# Mutating a Minibinder Against a Rhabditid ShKT Domain-Containing Protein

The target is an ShKT domain-containing protein from Rhabditidae, shown here as a sequence that may be one domain of it.

Target sequence: MLYSFFILALFSPLVISYTTKPPCCRDHLGTAACSKLMHQNTRLFAKRCNSDAEFRLIQCCSSCNTDGIGMAYDLIARSLVSEHCFDRYGPGFCDRYVNKTDVFEPHNTWSCDGENPQIAFRTCRKSCGYCNFSVVQYTLDNALQACRVQPVAEEKRRWRVKFYSTTTTTTSSPSPMEVINSTYQFWNHN

Starting binder sequence: MKLTYNEVEDLFHSAIIAAFKLEDYLEAFDINSPEAQRILRRLERIVDILDEEVEKLYKEKKAQ

In silico complex, binder last:
């Protein structure tokens, strides 16, 4: 009996890349965007904070934490996560997230617990283990700590500058939101 | 031009992030612009193309 369990353990995959933490809690839609939404219709904003997991935990997570807007993160996060616990994408896509670390460098940012766990949460919520509440503790403290383990964000910004500029020395690049807004208005022929 | 697996994967996930952010912004502000919707569809098409290439390269690398 013990030898059978030992053999099964040896047969198990060598690398399992499930998440152990909630998605990083900040205003991923953009701080200015979330503030504008809250100002325009605070009641609707609060309703979204209390009924939509992606809005509450990812898009406007910091803004939803504002006193008087919605339920506290620790009280509502698990129920929101469990309401739509499934994978949006097929098993082939999500297998790449779960099993990727067994064939690639250990600091690959495109996994269940890499730099962009918010993508994994939206596309592979079940397969990545986000619905396993015995492992993933949905507290605000844990969700804020998840933001501190994104070591390549600064390097990606430098990488982008390298692609678009060969001689620039400026530090006054527009924010991503400013770039999107300028391009959007330009195409609409303001 | 031949890109490495990591380069194609970075492009793929960058395209997904851009598509999600644009879609989220348009939905959040109820923006119904034909030009913005065309840009979103083009991004989604780019994501689909890159997904196929990442899958191909992933299988090649895993087979090694």
């Amino acid at each position: 009996m013990l030898y059978s369990f030992f053999i099964l353990a040896l047969f198990s995959p060598l690398v399992i890349s499930y998440t152990t933490k909630p998605p990083c809690c900040r205003d991923h839609l953009g701080t200015a965007a979330c503030s504008k939404l809250m100002h325009q219709n605070t009641r609707l904003f609060a309703k979204r904070c209390n009924s939509d997991a992606e809005f509450r935990l990812i898009q406007c997570c910091s803004s939803c934490n504002t006193d008087g807007i919605g339920m506290a993160y620790d009280l509502i996060a698990r129920s929101l996560v469990s309401e739509h616990c499934f994978d949006r994408y097929g098993p082939g896509f999500c297998d790449r997230y779960v099993n990727k670390t067994d064939v690639f460098e250990p600091h690959n940012t495109w996994s269940c617990d890499g730099e962009n766990p918010q993508i994994a949460f939206r596309t592979c919520r079940k397969s990545c283990g986000y619905c396993n509440f015995s492992v993933v503790q949905y507290t605000l403290d844990n969700a804020l700590q998840a933001c501190r383990v994104q070591p390549v964000a600064e390097e990606k910004r430098r990488w982008r500058v390298k692609f678009y500029s060969t001689t620039t020395t400026t530090t006054s690049s527009p924010s991503p939101m400013e770039v999107i807004n300028s391009t959007y208005q330009f195409w609409n022929h303001n | 031009m031949k890109l490495t697996y990591n380069e194609v994967e970075d492009l793929f996930h960058s395209a997904i992030i851009a598509a999600f952010k644009l879609e989220d912004y348009l939905e959040a502000f109820d923006i119904n612009s034909p030009e913005a919707q065309r840009i979103l569809r083009r991004l989604e098409r780019i994501v689909d193309i890159l997904d196929e290439e990442v899958e191909k390269l992933y299988k090649e690398k895993k087979a090694q």

The structures here are computed, and the changes in binding are what a model predicts, not what anyone observed.

## F29I

We began near the end of the binder's first helix. In the starting design, F29 lay against A33, K36 and L37 of the target, a patch made of two hydrophobic residues and the long chain of a lysine. The mutation F29I replaced the aromatic ring with a smaller, branched aliphatic side chain.

The predicted binding call for F29I was weakened relative to the current lead, so the starting design stayed in place.

In the model, I29 kept only a marginal touch on K36, and the binder settled into a shifted pose. The likely reason is size: isoleucine offers less surface than phenylalanine, and most of the contact with this patch was gone.

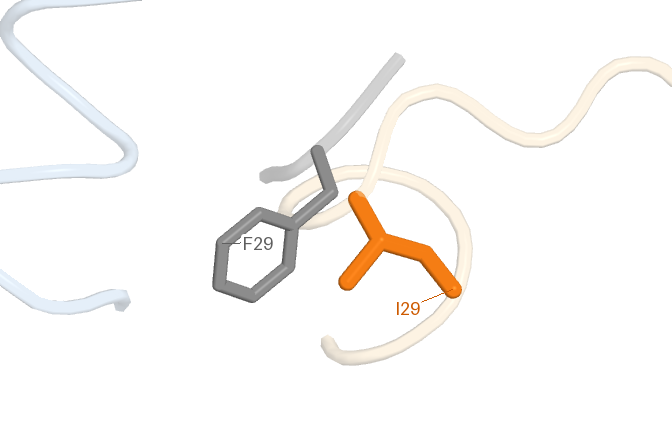
Close-up of F29I, with the old side chain in gray and the new one in orange; no target residue (blue) is close enough to be drawn. Throughout, dashed lines are the polar contacts of just the one model drawn; the discussion ignores those that don't recur across predictions.

## A28L

One position back on the same helix, A28 made a small contact with the target's L37. The mutation A28L put a larger hydrophobic side chain there.

Binding to the target after A28L was predicted to be improved, tentatively. This mutant became the current lead.

L28 now packed on L37, R48 and F55 of the target, and its backbone formed a hydrogen bond with R48. Elsewhere, the binder's H13 picked up a contact with I119. My inference is that alanine had been too short to use a hydrophobic spot that leucine could fill.

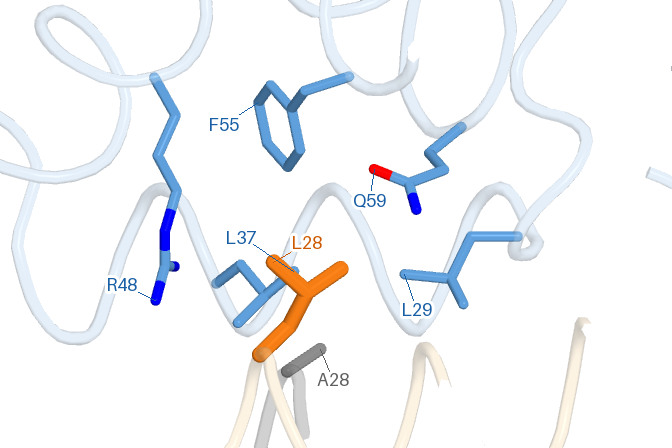
Close-up of A28L, with the target's L37, R48 and F55 among the residues drawn.

## D24T and Y58K

The next mutant carried two mutations. On helix 1, D24 formed a salt bridge with the target's R122 and a hydrogen bond with Q59; D24T removed the negative charge. On helix 2, Y58 packed on V103; Y58K exchanged an aromatic ring for a positive charge.

Engineered into the current lead, the D24T and Y58K pair was predicted to loosen binding to the target. The lead was unchanged.

T24 still rested on Q59, but the salt bridge and hydrogen bond were gone. K58 sat near R96, a like charge. The pose also shifted, and some new contacts appeared, including a salt bridge from the binder's E9 to R96. Losing one charge pair and creating a repulsive one could both have hurt, but the mutations were made together, so neither can be blamed alone.

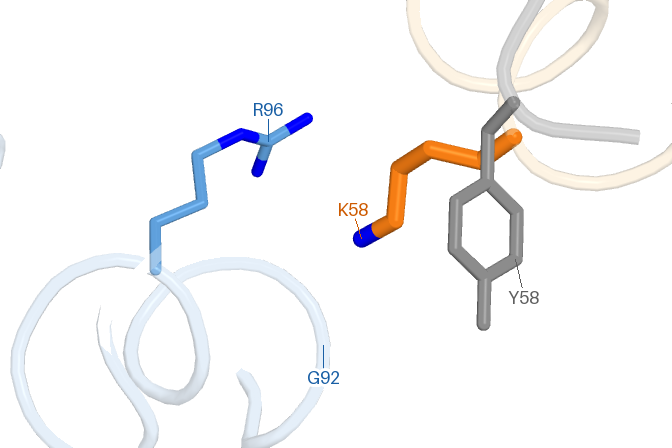
Close-up of Y58K, with the target's G92 and R96 drawn.

## Y25M

Y25, also on helix 1, made only faint contact with the target's L29 and A33. Y25M swapped the tyrosine for a flexible, unbranched hydrophobic side chain.

The annotation for Y25M read: probably a neutral change in predicted binding. The current lead was kept.

M25 did pack on L29 and A33 more fully than the tyrosine had. The pose shifted too, and the binder's I16 lost its contact with F93. Perhaps the gain and the loss cancelled, though the contacts alone cannot settle that.

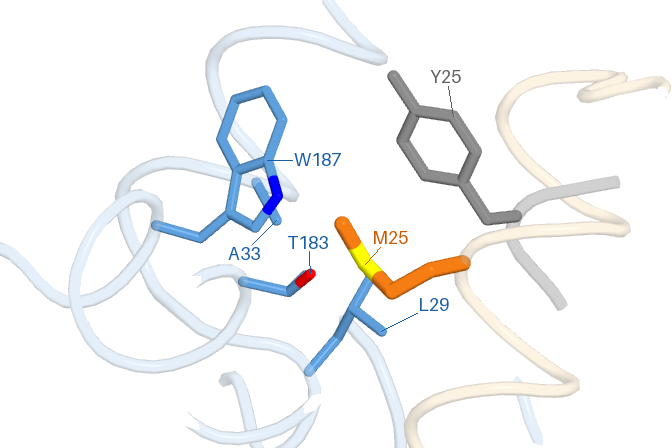
Close-up of Y25M, with the target's L29, A33, T183 and W187 drawn.

## L22Q

L22 sits in the middle stretch of helix 1 and had no steady contact with the target. L22Q made the position polar.

Relative to the current lead, L22Q was predicted likely to be detrimental to binding the target, and by a large margin. It was set aside.

The glutamine landed against I180, the pose moved, and the backbone hydrogen bond between the binder's L28 and the target's R48 disappeared. A polar amide is a poor match for an isoleucine side chain, which may be part of the explanation.

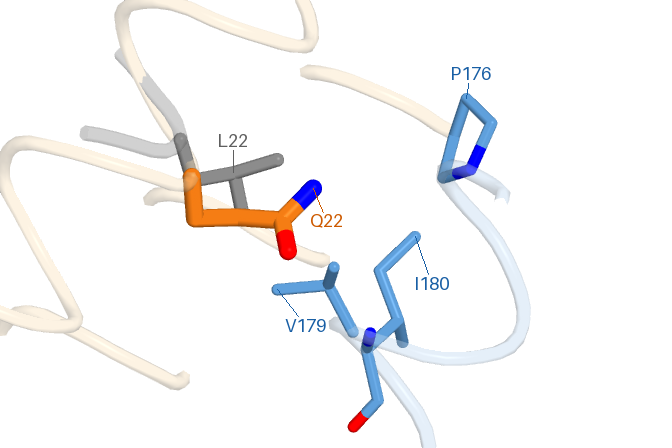
Close-up of L22Q, with the target's P176, V179 and I180 drawn.

## I39L

On helix 2, I39 had no steady contact with the target. I39L was a conservative change, one aliphatic side chain for another of the same size.

The predicted binding call for I39L was unchanged relative to the current lead, which carried on as before.

L39 did not reach the target either. The pose shifted, and the binder's K62 lost a salt bridge with D102, with no clear predicted cost. A like-for-like swap away from the interface would be expected to matter little.

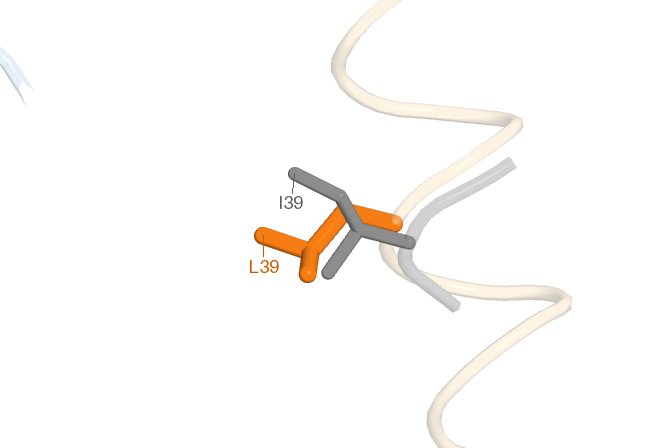
Close-up of I39L; no target residue is close enough to be drawn.

## A18V

Back on helix 1, A18 also lacked a steady target contact. A18V added a little hydrophobic bulk.

Binding to the target after A18V was predicted to be unchanged, tentatively, and the lead remained the same.

V18 gained a contact with T183. That looked useful on paper, yet nothing in the contacts explains why it brought no predicted benefit.

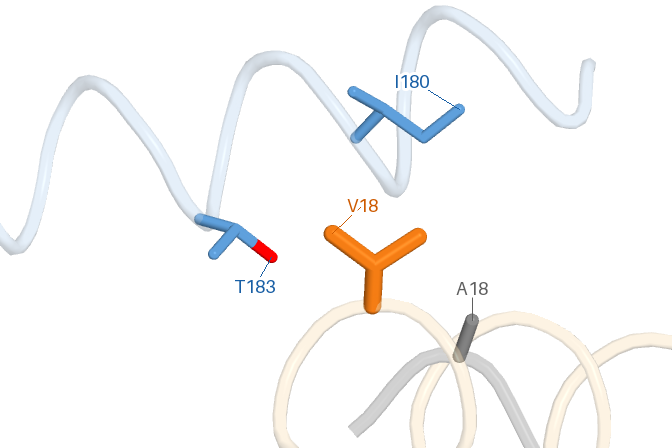
Close-up of A18V, with the target's I180 and T183 drawn.

## F20L and F29L

This mutant changed two aromatic residues on helix 1. F20 packed on the target's R122 and T123, while F29 covered A33, K36, L37 and Q40. F20L and F29L turned both into leucine.

Engineered into the current lead, the F20L and F29L pair was predicted to loosen binding to the target greatly. The lead held.

L20 kept R122 but lost T123, and L29 kept only L37. The backbone hydrogen bond from L28 to R48 was lost as well. Leucine is hydrophobic, but it lacks the broad, flat face of phenylalanine, and that may be why the coverage shrank. The pair does not tell us which loss mattered more, although F29I had already pointed to a need for the ring at position 29.

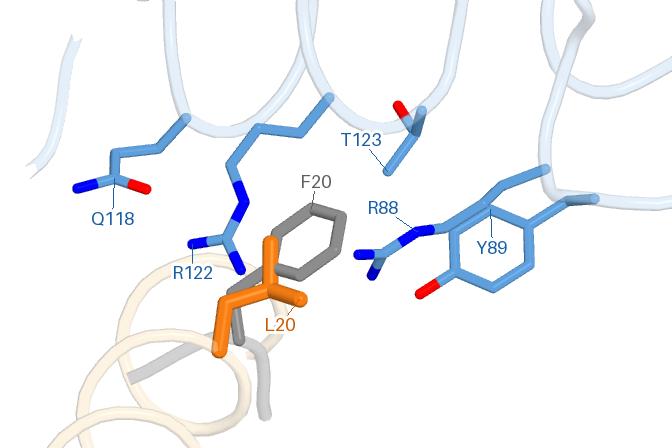
Close-up of F20L, with the target's R88, Y89, Q118, R122 and T123 drawn.

## A18G, L28R and K62I

Three mutations came together here. A18 had no steady contact. L28 packed on L37, R48 and F55, with its backbone bonded to R48. K62, on helix 2, formed a salt bridge with D102. The mutant carried A18G, L28R and K62I.

The annotation for A18G, L28R and K62I read: probably a much worse binder, as predicted. The lead did not change.

The model could not place this mutant reliably on the target, so there are no new contacts to interpret. One plausible contributor is L28R, which would bring a positive charge close to the target's R48, but the three mutations cannot be separated.

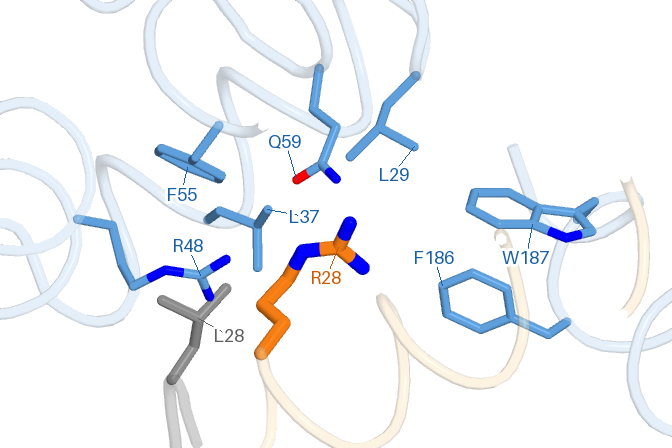
Close-up of L28R, with the target's L37, R48 and F55 among the residues drawn.

## L22P

Position 22 came up again, still a leucine without a steady target contact. This time the mutation was L22P.

Relative to the current lead, L22P was predicted likely to be strongly detrimental to binding the target. It was not carried forward.

Again, the model gave no trustworthy placement. Proline disrupts helices, and this one fell within the helix that supplies most of the interface, so a damaged scaffold is the likely reason.

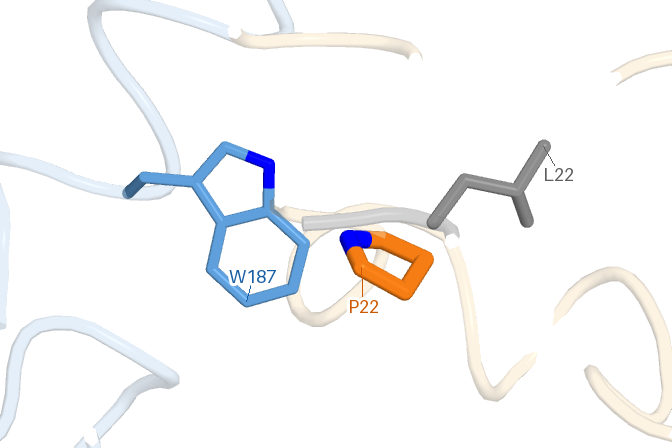
Close-up of L22P, with the target's W187 drawn.

## S14A, I17D and Y25M

Three helix 1 mutations were combined. S14 had no steady contact, I17 packed on I119, and Y25 brushed L29 and A33. The mutant carried S14A, I17D and Y25M.

The predicted binding call for S14A, I17D and Y25M was improved relative to the current lead, and this triple mutant took its place.

D17 formed a hydrogen bond with the target's Q118, M25 packed on L29 and A33, and A14 still made no steady contact. The binder's H13 also bonded to the backbone of T109. Since Y25M alone had looked neutral, the gain may involve I17D, S14A or the combination. An acid that finds a polar partner is a reasonable guess, no more.

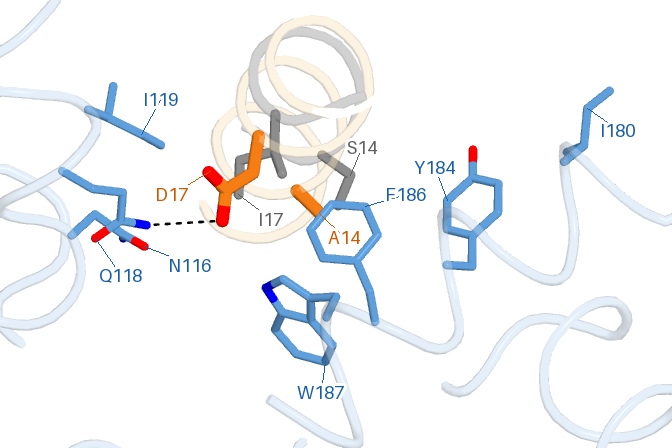
Close-up of I17D and S14A, with the target's Q118, I119 and Y184 among the residues drawn.

## L22Q, in the new lead

L22Q was then tried a second time, now in a background carrying A14, D17 and M25. L22 still had no steady target contact.

Binding to the target after L22Q was predicted to be improved, tentatively. This mutant became the current lead.

Here Q22 packed on W187 and formed a hydrogen bond with it, where earlier it had met I180. The same glutamine seems to help when it has a polar partner, though we cannot say which background change allowed that.

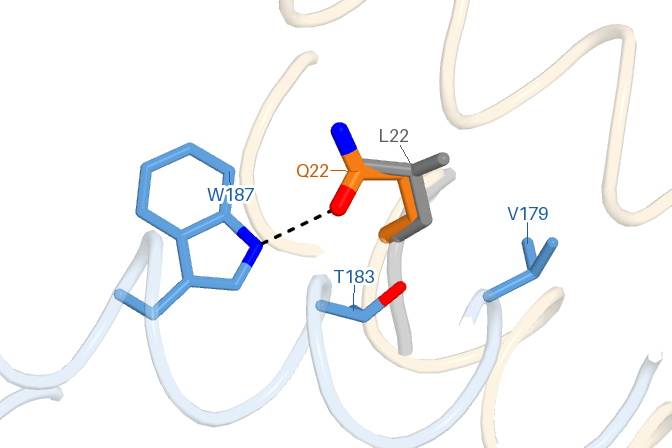
Close-up of L22Q, with the target's V179, T183 and W187 drawn.

## L28V and Y58L

L28 still held L37, R48 and F55, and on helix 2 Y58 packed on K100, V103 and F104. The next mutant combined L28V with Y58L.

Engineered into the current lead, the L28V and Y58L pair was predicted to loosen binding to the target. The lead stayed.

V28 kept every listed contact, including the backbone bond to R48. L58 lost all three of its partners and rested on D102 instead, a poor match for an aliphatic side chain. That makes Y58L the likelier culprit, but the pair was never split.

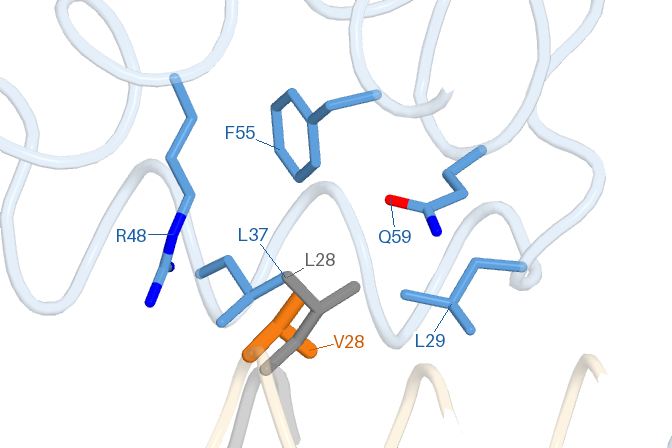
Close-up of L28V, with the target's L37, R48 and F55 among the residues drawn.

## D17H

D17 was now hydrogen-bonded to the target's H28 and Q118 and packed on I119. D17H replaced the acid with an imidazole ring.

The annotation for D17H read: probably a worse binder, as predicted. D17 was retained.

H17 still packed on I119, but its hydrogen bond went to N116, and those to H28 and Q118 were lost. The smaller, negatively charged aspartate probably suited this polar pocket better.

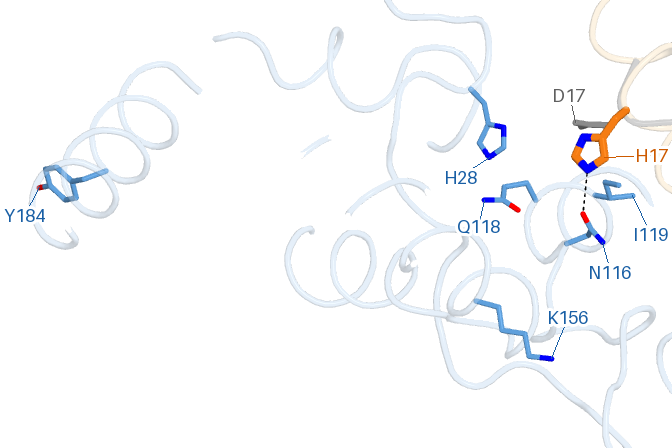
Close-up of D17H, with the target's H28, N116, Q118 and I119 among the residues drawn.

## E9S and F12L

The last mutant changed two residues early in helix 1. E9 packed on F104 and formed a hydrogen bond with W110, while F12 packed on F93 and W110. The mutations were E9S and F12L.

Relative to the current lead, E9S and F12L together were predicted likely to be beneficial for binding the target, and the double mutant became the lead.

S9 kept the hydrogen bond to W110 and packed against it. L12 kept W110 but gave up F93. The binder's Y5 now reached W110 too, and D17 added a hydrogen bond to Y184. Smaller side chains may have let the helix fit better around the tryptophan, but the two mutations were not tested apart.

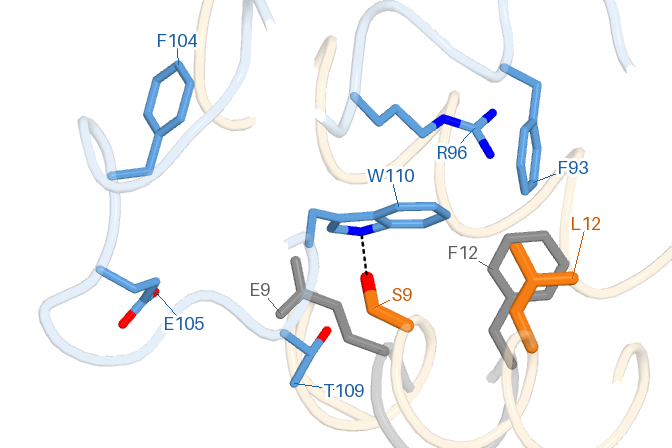
Close-up of E9S and F12L, with the target's F93, F104 and W110 among the residues drawn.

## The final design

That double mutant finished as the best design overall, predicted to bind far better than the starting one. It carries E9S, F12L, S14A, I17D, L22Q, Y25M and A28L.

Final binder sequence: MKLTYNEVSDLLHAAIDAAFKQEDMLELFDINSPEAQRILRRLERIVDILDEEVEKLYKEKKAQ

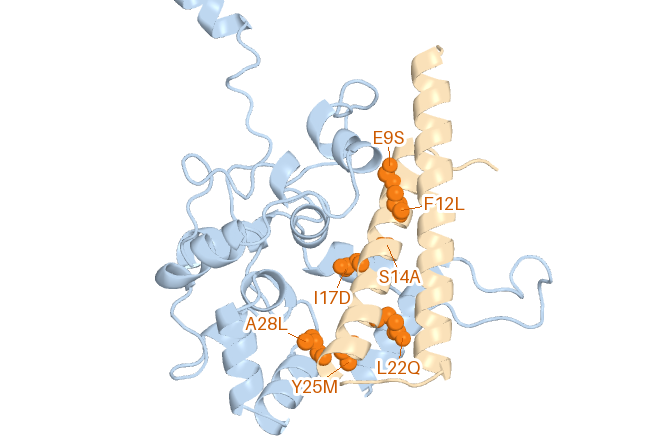
The whole final complex, with the target in pale blue, the binder in pale orange and the side chains that differ from the start as orange spheres.

## What this target wants from a binder

The predictions favor a first helix that does most of the work. At position 29 they favor phenylalanine over A33, K36 and L37: isoleucine alone was worse, and leucine was much worse alongside F20L. Position 28 wants a hydrophobic side chain larger than alanine. Leucine did well, valine kept its contacts in a weaker double mutant, and arginine appeared only in a triple mutant that failed.

Position 17 favors aspartate over histidine, near H28, Q118 and Y184; its advantage over isoleucine was seen only in a combination. Position 22 accepts glutamine if it can reach W187, but that depended on the background, and proline should be avoided. Around W110, small or medium side chains at positions 9 and 12 look favorable as a pair.

D24, facing R122 and Q59, and Y58, near K100 and F104, look worth keeping, though both were tested only in combinations. On helix 2, D51 and E55 suit the positive charge of R96 but were never varied. Adding positive charge near R96 or R48 looks risky.